A single tryptophan, set in a loop, gave this target site its most recognizable feature. Around it ran a mixed surface: strands carrying greasy side chains, bordered by acids. The target was an Immunity 53 family protein from the PVC group of bacteria, possibly one domain of a longer chain. The binder was an antibody Fv, its heavy chain written HC and its light chain LC, each numbered sequentially from its first residue.

Target: MEELKKLQKWYEDQCNGDWEHQYGVSINTLDNPGWTVMIDLNDTPLNNKQFETVAEGVGEKSIPESNNWIECKIENNQFVGVGGPDKLERIIEIFLNWANNTNL

Starting binder: VH: EVQLVESGAEVKKPGSSVKVSCKASGGTSLVYTFSWVRQAPGQGLEWMGGIIYIFVTANYAQKFQGRVTITADRSTSTVYMELSGLRSEDTAVYYCARGSDISHPRYISLWGRGTLVTVSS VL: QSVLTQPPSASGTPGQRVTISCSGSSSFDEKAHIYWYQQLPGTAPKLLIYRDNQRPSGVPDRFSGSKSGTSASLAISGLRSEDEADYYCATVDYKLKAQVFGGGTKLTVL

Modelled complex:
Amino acid sequence: MEELKKLQKWYEDQCNGDWEHQYGVSINTLDNPGWTVMIDLNDTPLNNKQFETVAEGVGEKSIPESNNWIECKIENNQFVGVGGPDKLERIIEIFLNWANNTNL
Amino acid sequence: EVQLVESGAEVKKPGSSVKVSCKASGGTSLVYTFSWVRQAPGQGLEWMGGIIYIFVTANYAQKFQGRVTITADRSTSTVYMELSGLRSEDTAVYYCARGSDISHPRYISLWGRGTLVTVSS
Amino acid sequence: QSVLTQPPSASGTPGQRVTISCSGSSSFDEKAHIYWYQQLPGTAPKLLIYRDNQRPSGVPDRFSGSKSGTSASLAISGLRSEDEADYYCATVDYKLKAQVFGGGTKLTVL
């Protein structure tokens, strides 16, 4: 709940009459049950900000049938968060904690 | 723009192996499956196998089980296909292919240009 | 194991409507969506129709797909010379997690 409101506020803060017509936020479900959260960073203060990849339960050591997996990274000026069916709020929280961190 | 760039054409001797690479650029690979599909001269499309990129988990068509290995290097956004015990019948164009974004069920939405592998003595 | 059967060839003249059939043998009808790929001479395949009857952005509306029971059809209206290509139907076998291609249909525009 609180994380969704913070994401809404972040989106609202990016809206300037131009950004929201070219870029945005998408949240979708996955066939291998799970969630994606993709957030365009172009022309935002987060563009080129360093992000430390979060990766749990993915890669060669993963158990694909497990619901306990998450990966978040920056790729091509986009925050890309993916995770199992119960990871949506955690992905949003990871983005917001990073976005609100003022360290350069 | 998302692109799949495959390694260059190869000429191989019977009994050897070939490893073809496919580098994805211009977008994320995390949510996709990737497939390898081949086409012999004058023939149709033949699915060899696929990989769930985020888990690095591959599965193979029965015909190729034991001869094909599909892997991914997530640090370079590159998928590989290795085919062993090459025979003249393996002469074909080998396509890297990416499944759909977000859509269900999975299908191929993006194809590479293909890599010609020629097996001759 | 799923098998998709297509006629090996089809032909038409410019401006005509041509249909290409695709018959499935072993997929459940409720679960088996049909996809169509176009392969122009010397090029890689491209997605033409997905989920039986949907067109990707950039595919002209003269291309249409349909499915009834175990049969699917690709229709091309207003046939043009640039439509001369190989056409493949395909499905996903979810039990085997595999792509299945039809044998392909070579379309000749006379």

Everything here was computed, not measured: a structure prediction model supplied the poses, and each effect came from comparing how it scored the interfaces. Whether any of these binders truly binds was unknown.

The tryptophan was target W69. In the starting pose, HC I54 and HC F55, both in CDR-H2, lay against it and neighboring V58, and I54 also reached V82. In CDR-H1, HC L30 covered E71, K73 and V82, HC V31 sat over L30, T36 and M38, and HC T28 hydrogen-bonded to E75. In CDR-H3, HC I102 rested on N28. Two salt bridges held the acidic edges: HC R74 to E71 and HC R106 to D31. This was the first reference.

### Mutant 1: HC I54Y + T57F + I102L

Scored the HC I54Y + T57F + I102L mutant; predicted verdict on binding: strongly detrimental. The reference stayed. I54 had filled a nonpolar spot between V58, W69 and V82, with a backbone-to-backbone hydrogen bond to G59. T57, also in CDR-H2, had touched P64, and I102 had touched N28. Afterward the model could not place any of the three new side chains reliably. Two substitutions added aromatic bulk, which may have disturbed the fit, but the combination could not say which one mattered.

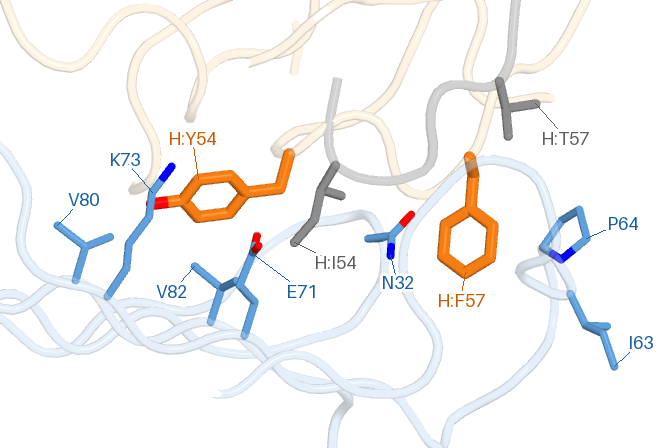
HC I54Y and T57F near target P64, E71, K73 and V82, with the old side chains gray, the new ones orange and the target residues blue. The close-ups each come from a single predicted structure, whose polar contacts are dashed; the description keeps to bonds found in a majority of the models.

### Mutant 2: HC L30N

In this model, HC L30N appeared to leave the binder worse at binding the target, so the reference stayed. L30 had spread over E71, K73 and V82 from CDR-H1. N30 kept only a hydrogen bond to E71. The likely reason was polarity: asparagine offers little nonpolar surface to V82 or to the carbon chain of K73. Nearby, G27 lost its backbone hydrogen bond to N76 and T28 lost its contact with V80. A new salt bridge from LC K97 to E65 did not make up the difference.

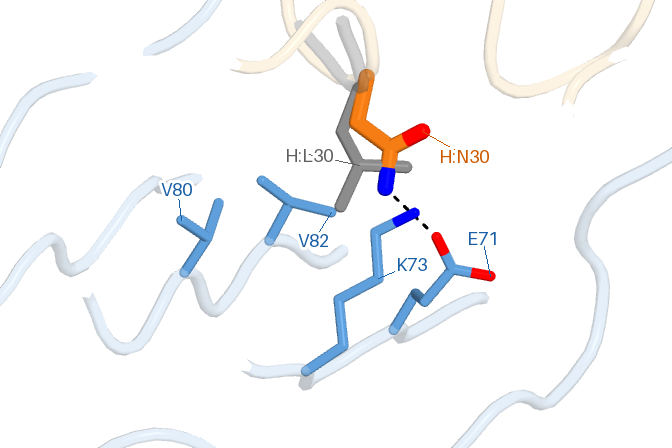
HC L30N in CDR-H1, shown with target E71, K73, V80 and V82.

### Mutant 3: HC I54Y

In terms of binding, HC I54Y was predicted to be a large step backward from the reference, which stayed in place. This was the CDR-H2 substitution from the first mutant, now alone. The isoleucine's contacts with V58, W69 and V82 gave way to a tyrosine with no dependable placement. Tyrosine is larger and carries a polar hydroxyl, so it probably suited this nonpolar spot poorly. This one change was enough for a large predicted loss.

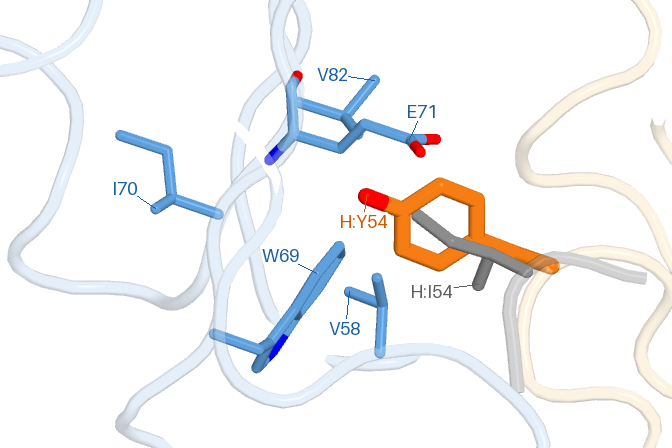
HC I54Y in CDR-H2, shown with target V58, W69, I70, E71 and V82.

### Mutant 4: HC G26K + V31W + F55Y + I102V

Scored the HC G26K + V31W + F55Y + I102V mutant; predicted verdict on binding: strongly detrimental. The reference was kept. G26 had only grazed N76. V31 had covered L30, T36 and M38, F55 had rested on V58, P64 and W69, and I102 had met N28. None of the replacements settled into a trustworthy position. The added bulk of V31W or the added hydroxyl of F55Y might have contributed, but with four substitutions together the cause stayed open.

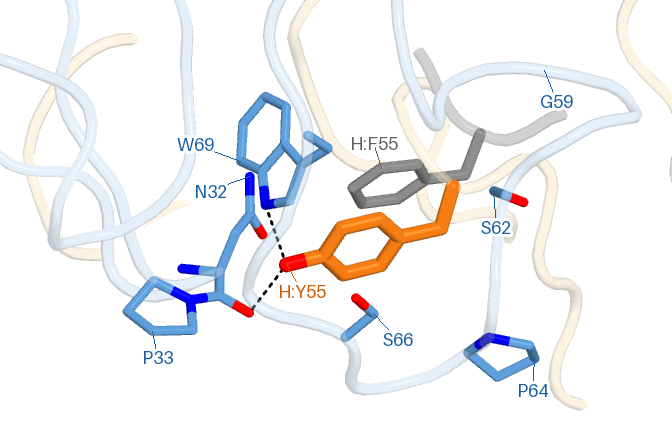
HC F55Y in CDR-H2, shown with target N32, G59, S62, P64 and W69.

### Mutant 5: HC V31I

In this model, HC V31I appeared to leave the binder better at binding the target, and it became the new reference. V31 had touched L30, T36 and M38 from CDR-H1. I31 kept all three and added V82. One extra carbon probably gave more nonpolar contact with a greasy patch, without introducing any polarity. I102 also came to rest on L30, while I54 lost V82 and T57 lost P64.

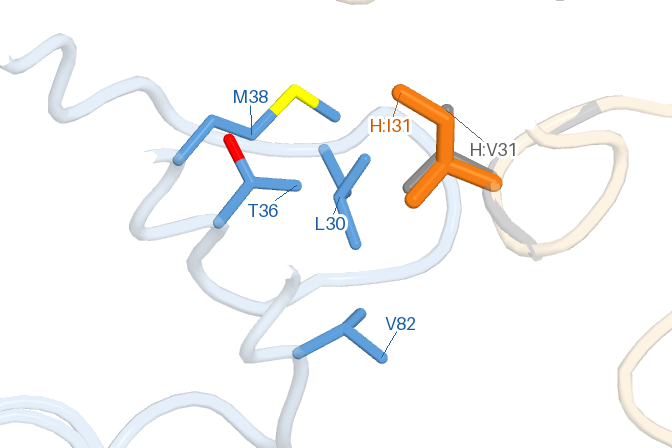
HC V31I in CDR-H1, shown with target L30, T36, M38 and V82.

### Mutant 6: HC T57A

In terms of binding, HC T57A was predicted to be neither a gain nor a loss relative to the reference, so it was not carried forward. In the current reference, T57 made no lasting contact with the target. A57 touched P64, and F55 regained P64 as well. These were small nonpolar contacts at the rim of CDR-H2, and they apparently counted for little.

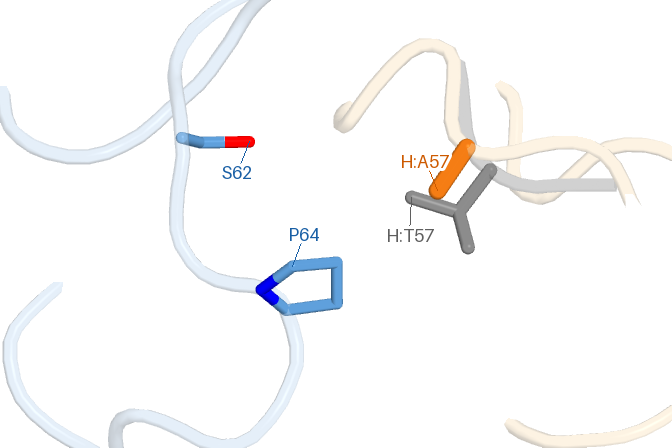
HC T57A in CDR-H2, shown with target S62 and P64.

### Mutant 7: HC T28Y + I31T + I102R + P105V

Scored the HC T28Y + I31T + I102R + P105V mutant; predicted verdict on binding: strongly detrimental. The reference stayed. T28 had hydrogen-bonded to E75, and Y28 merely brushed it. T31 held L30 and T36 but lost M38 and V82. In CDR-H3, R102 kept N28 but gave up L30, and V105 nearly lost the D31 contact that P105 had made. Smaller, more polar threonine probably covered the greasy patch less well, though four substitutions shared the result.

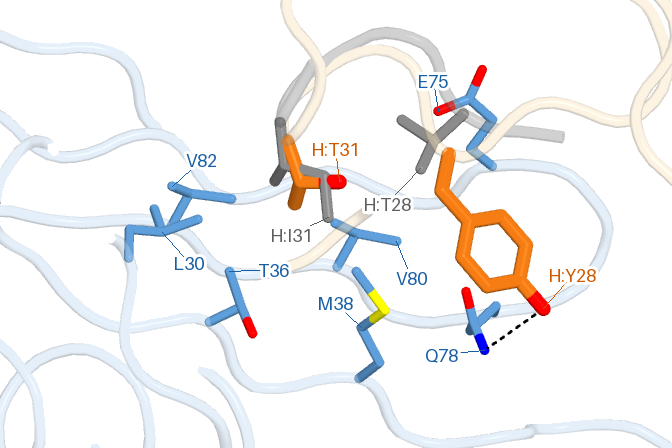
HC T28Y and I31T in CDR-H1, shown with target L30, M38, E75, Q78 and V82.

### Mutant 8: HC I31Q + F55Y + T57P

In this model, HC I31Q + F55Y + T57P appeared to leave the binder much worse at binding the target, and the reference was unchanged. I31 had lain against L30, T36, M38 and V82, and F55 against V58, S62 and W69. T57 had no lasting contact to lose. None of the three replacements found a reliable placement. Glutamine's polar amide was a plausible mismatch for the nonpolar patch, but the individual shares could not be separated.

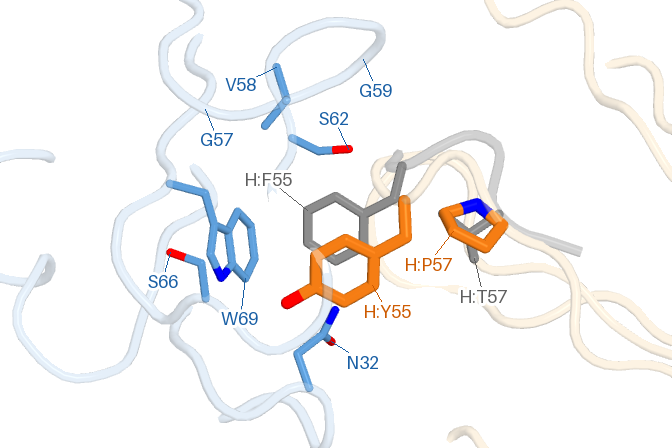
HC F55Y and T57P in CDR-H2, shown with target N32, V58, G59, S62 and W69.

### Mutant 9: HC T28R

In terms of binding, HC T28R was predicted to be a step backward from the reference, which stayed. T28's hydrogen bond to E75 disappeared. R28 instead lay against M38 and E75 and hydrogen-bonded to Q78. An arginine beside an acid looks attractive on paper, yet no salt bridge to E75 appeared. Meanwhile HC D101 came close to target D31, and repulsion between those two acids may have been part of the cost. The contacts did not fully explain the loss.

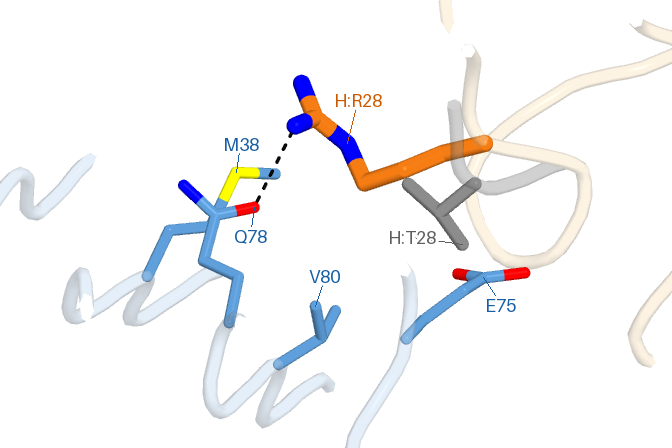
HC T28R in CDR-H1, shown with target M38, E75, Q78 and V80.

### Mutant 10: HC I31H

Scored the HC I31H mutant; predicted verdict on binding: strongly detrimental. The reference stayed. I31 had covered L30, T36, M38 and V82. H31 touched only N28 and T36, and the whole pose shifted. Histidine is more polar than isoleucine, which probably made it a poor partner for the leucine, methionine and valine here. As a lone substitution, it showed how sensitive this position was in the model.

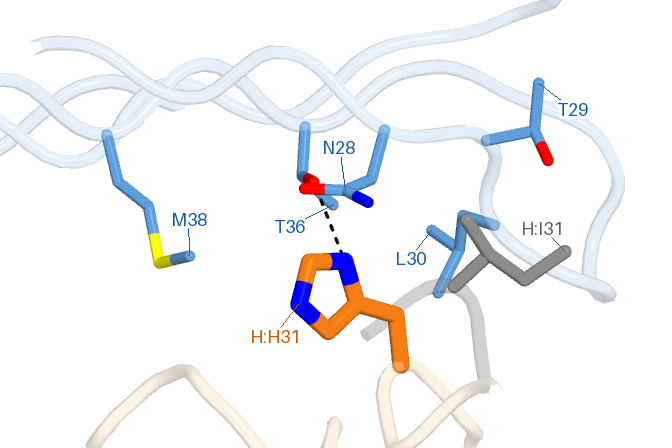
HC I31H with target N28, T29, L30, T36 and M38, the old binder laid onto the new pose.

### Mutant 11: HC F55N

In this model, HC F55N appeared to leave the binder much worse at binding the target, so the reference remained. F55 had set its ring against V58, S62 and W69. N55 kept a hydrogen bond from its own backbone to S62, but its side chain covered none of the three. The likely cost was the lost aromatic, nonpolar surface beside W69. Next to it, V56 also lost E60.

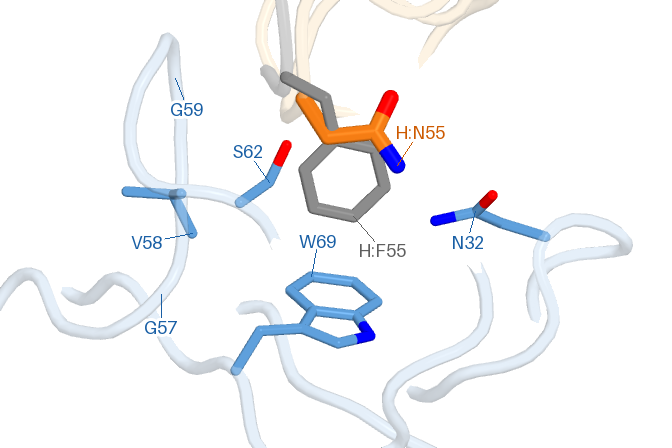
HC F55N in CDR-H2, shown with target N32, V58, G59, S62 and W69.

### Mutant 12: HC D101L + I102L + LC Q54E

In terms of binding, HC D101L + I102L + LC Q54E was predicted to be an improvement over the reference, and all three substitutions were carried forward. D101 had made no lasting contact. L101 rested on L30 and N32 and formed a backbone-to-backbone hydrogen bond with D31. L102 kept the N28 and L30 contacts of I102, and LC position 54 touched nothing before or after. Exchanging an acid near D31 for a nonpolar side chain was the most plausible source of the gain, though the substitutions were not tested apart.

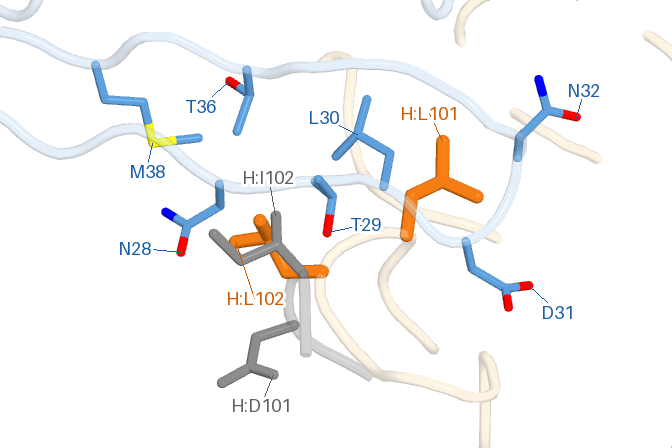
HC D101L and I102L in CDR-H3, shown with target N28, L30, D31, N32 and M38.

### Mutant 13: HC L30I + V56P + H104Y + R106K

Scored the HC L30I + V56P + H104Y + R106K mutant; predicted verdict on binding: strongly detrimental. The reference stayed. I30 kept E71, K73 and V82 and added V80, and K106 preserved the salt bridge to D31. The losses lay elsewhere. P56 dropped E60, and Y104 lost the side-chain hydrogen bond H104 had made to the backbone of T29. The backbone hydrogen bonds from F55 to S62 and from L101 to D31 also vanished. Proline's rigidity might have disturbed CDR-H2, but nothing isolated it.

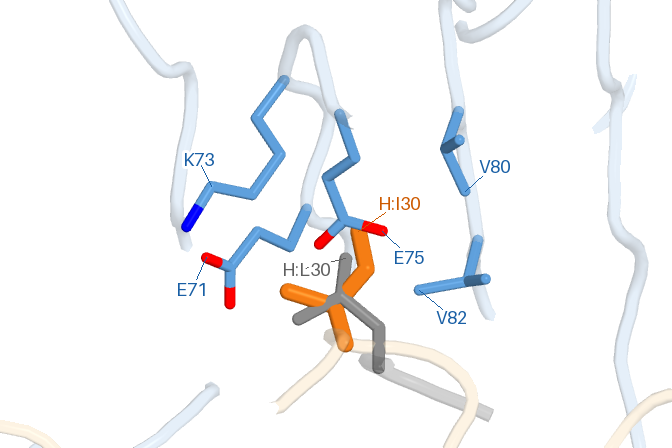
HC L30I in CDR-H1, shown with target E71, K73, E75, V80 and V82.

### Mutant 14: HC I31V + L101D + L102I

In this model, HC I31V + L101D + L102I appeared to leave the binder worse at binding the target, and the reference was kept. V31 touched T36 and M38, where I31 had by now held only M38. D101 gave up L30 and N32; its side chain hydrogen-bonded to the backbone of D31 but brought two negative charges together. I102 kept L30 and lost N28. Charge repulsion at D31 was a reasonable suspect, shared with two other reversals.

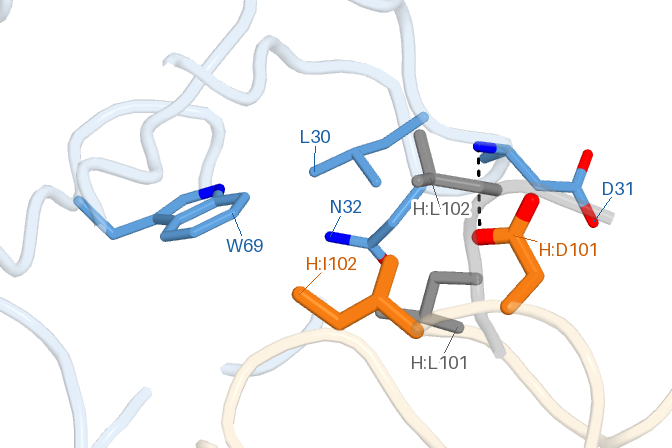
HC L101D and L102I with target L30, D31, N32 and W69, the old binder laid onto the new pose.

### Mutant 15: HC S29L + V56L + P105S + LC F28Y

In terms of binding, HC S29L + V56L + P105S + LC F28Y was predicted to be an improvement over the reference, and all four substitutions were carried forward. The substituted positions did not explain why. L29 lost the hydrogen bond S29 had made to E75, L56 kept G59 but not E60, S105 lost a glancing touch on D31, and LC position 28 never reached the target. Elsewhere, T28 regained its hydrogen bond to E75 and touched V80, and HC S103 formed a backbone-to-backbone hydrogen bond with T29.

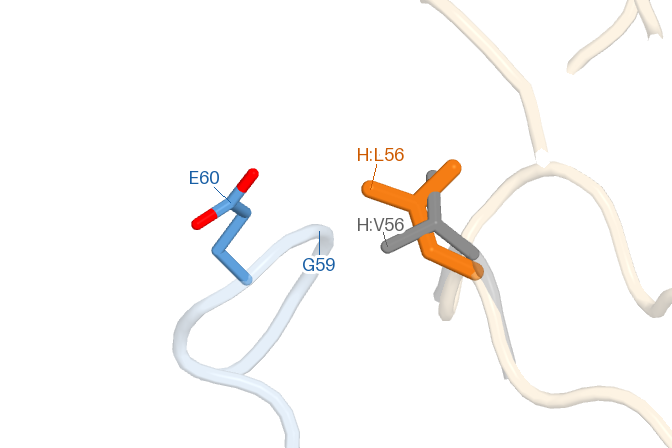
HC V56L in CDR-H2, shown with target G59 and E60.

### Mutant 16: HC I54V + L56G + LC K31R

Scored the HC I54V + L56G + LC K31R mutant; predicted verdict on binding: detrimental. The reference stayed. V54 held V58, W69 and the backbone bond to G59 but no longer reached V82. G56, with no side chain, lost G59. LC position 31 made no lasting contact either way. Less nonpolar surface in CDR-H2 probably contributed, with the shares of I54V and L56G unresolved.

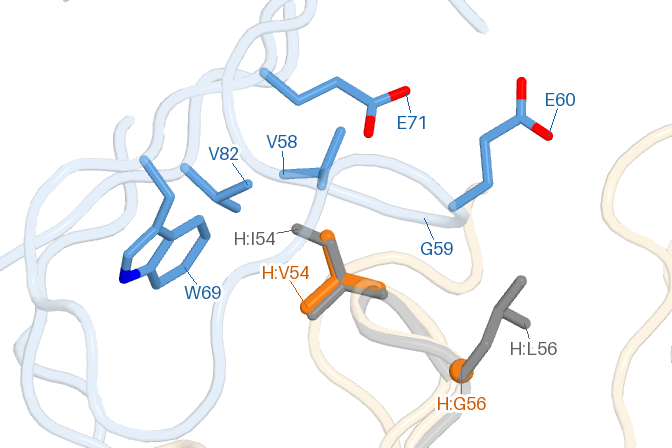
HC I54V and L56G in CDR-H2, shown with target V58, G59, E60, W69 and V82.

### Mutant 17: HC T28L + F55W + L56T

In this model, HC T28L + F55W + L56T appeared to leave the binder worse at binding the target, and the reference stood. L28 touched M38, E75 and V80 but could not replace T28's hydrogen bond to E75. W55 kept N32, S62, W69 and its backbone bond to S62, yet lost V58. T56 only skimmed G59 and E60. Losing a polar partner for E75 was one plausible cost among three substitutions.

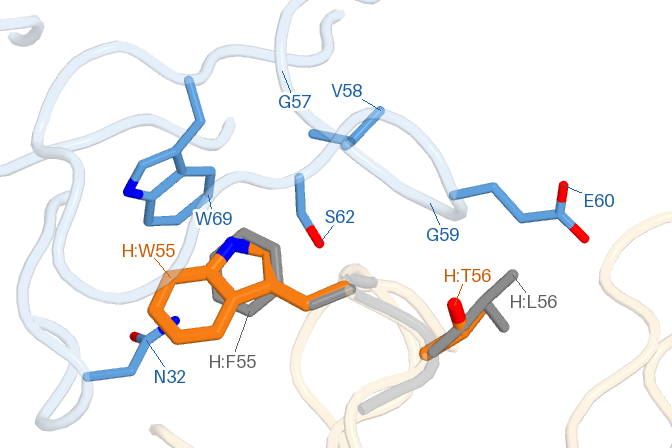
HC F55W and L56T in CDR-H2, shown with target N32, V58, G59, S62 and W69.

### The final reference

The best design overall was the reference set by mutant 15, carrying HC S29L, V31I, V56L, D101L, I102L and P105S with LC F28Y and Q54E. It was predicted to be a far better binder than the starting design.

Final binder: VH: EVQLVESGAEVKKPGSSVKVSCKASGGTLLIYTFSWVRQAPGQGLEWMGGIIYIFLTANYAQKFQGRVTITADRSTSTVYMELSGLRSEDTAVYYCARGSLLSHSRYISLWGRGTLVTVSS VL: QSVLTQPPSASGTPGQRVTISCSGSSSYDEKAHIYWYQQLPGTAPKLLIYRDNERPSGVPDRFSGSKSGTSASLAISGLRSEDEADYYCATVDYKLKAQVFGGGTKLTVL

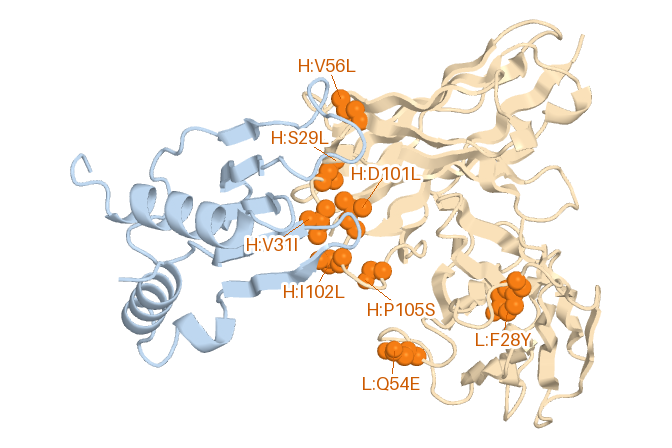
The whole final complex, with the target pale blue, the binder pale orange and the side chains that differ from the start as orange spheres.

### What this target wants from a binder

The predictions favored a heavy chain that puts nonpolar side chains on the greasy surface and saves polar ones for its acidic edges. At HC 31, isoleucine was the best supported choice: it beat valine directly, and histidine alone cost a great deal. Threonine, glutamine and tryptophan appeared there only in losing combinations.

Around W69, the predictions favored isoleucine at HC 54 and phenylalanine at HC 55. Tyrosine at 54 and asparagine at 55 each failed alone by a wide margin. Valine at 54, and tyrosine or tryptophan at 55, lost only in company, so the case against them was weaker. HC 30 favored leucine over asparagine; isoleucine kept the contacts there but was never tested alone.

HC 28 favored threonine, small and able to hydrogen-bond to E75. Arginine alone was worse, so adding positive charge beside an acid was no sure gain. Near D31, the evidence leaned toward leucine at HC 101 and away from aspartate, always with other changes present. Leucine at HC 102 and HC 56 belonged to the best design but was not isolated. HC R106 and R74 kept their salt bridges to D31 and E71; R74 was never varied, and lysine at 106 was tried only in a losing group.

HC 57 tolerated alanine, making it a poor place to seek large gains. Above all, the predictions advised against polar side chains on the L30, M38 and V82 patch, poorly fitting replacements beside W69, and a binder acid facing D31.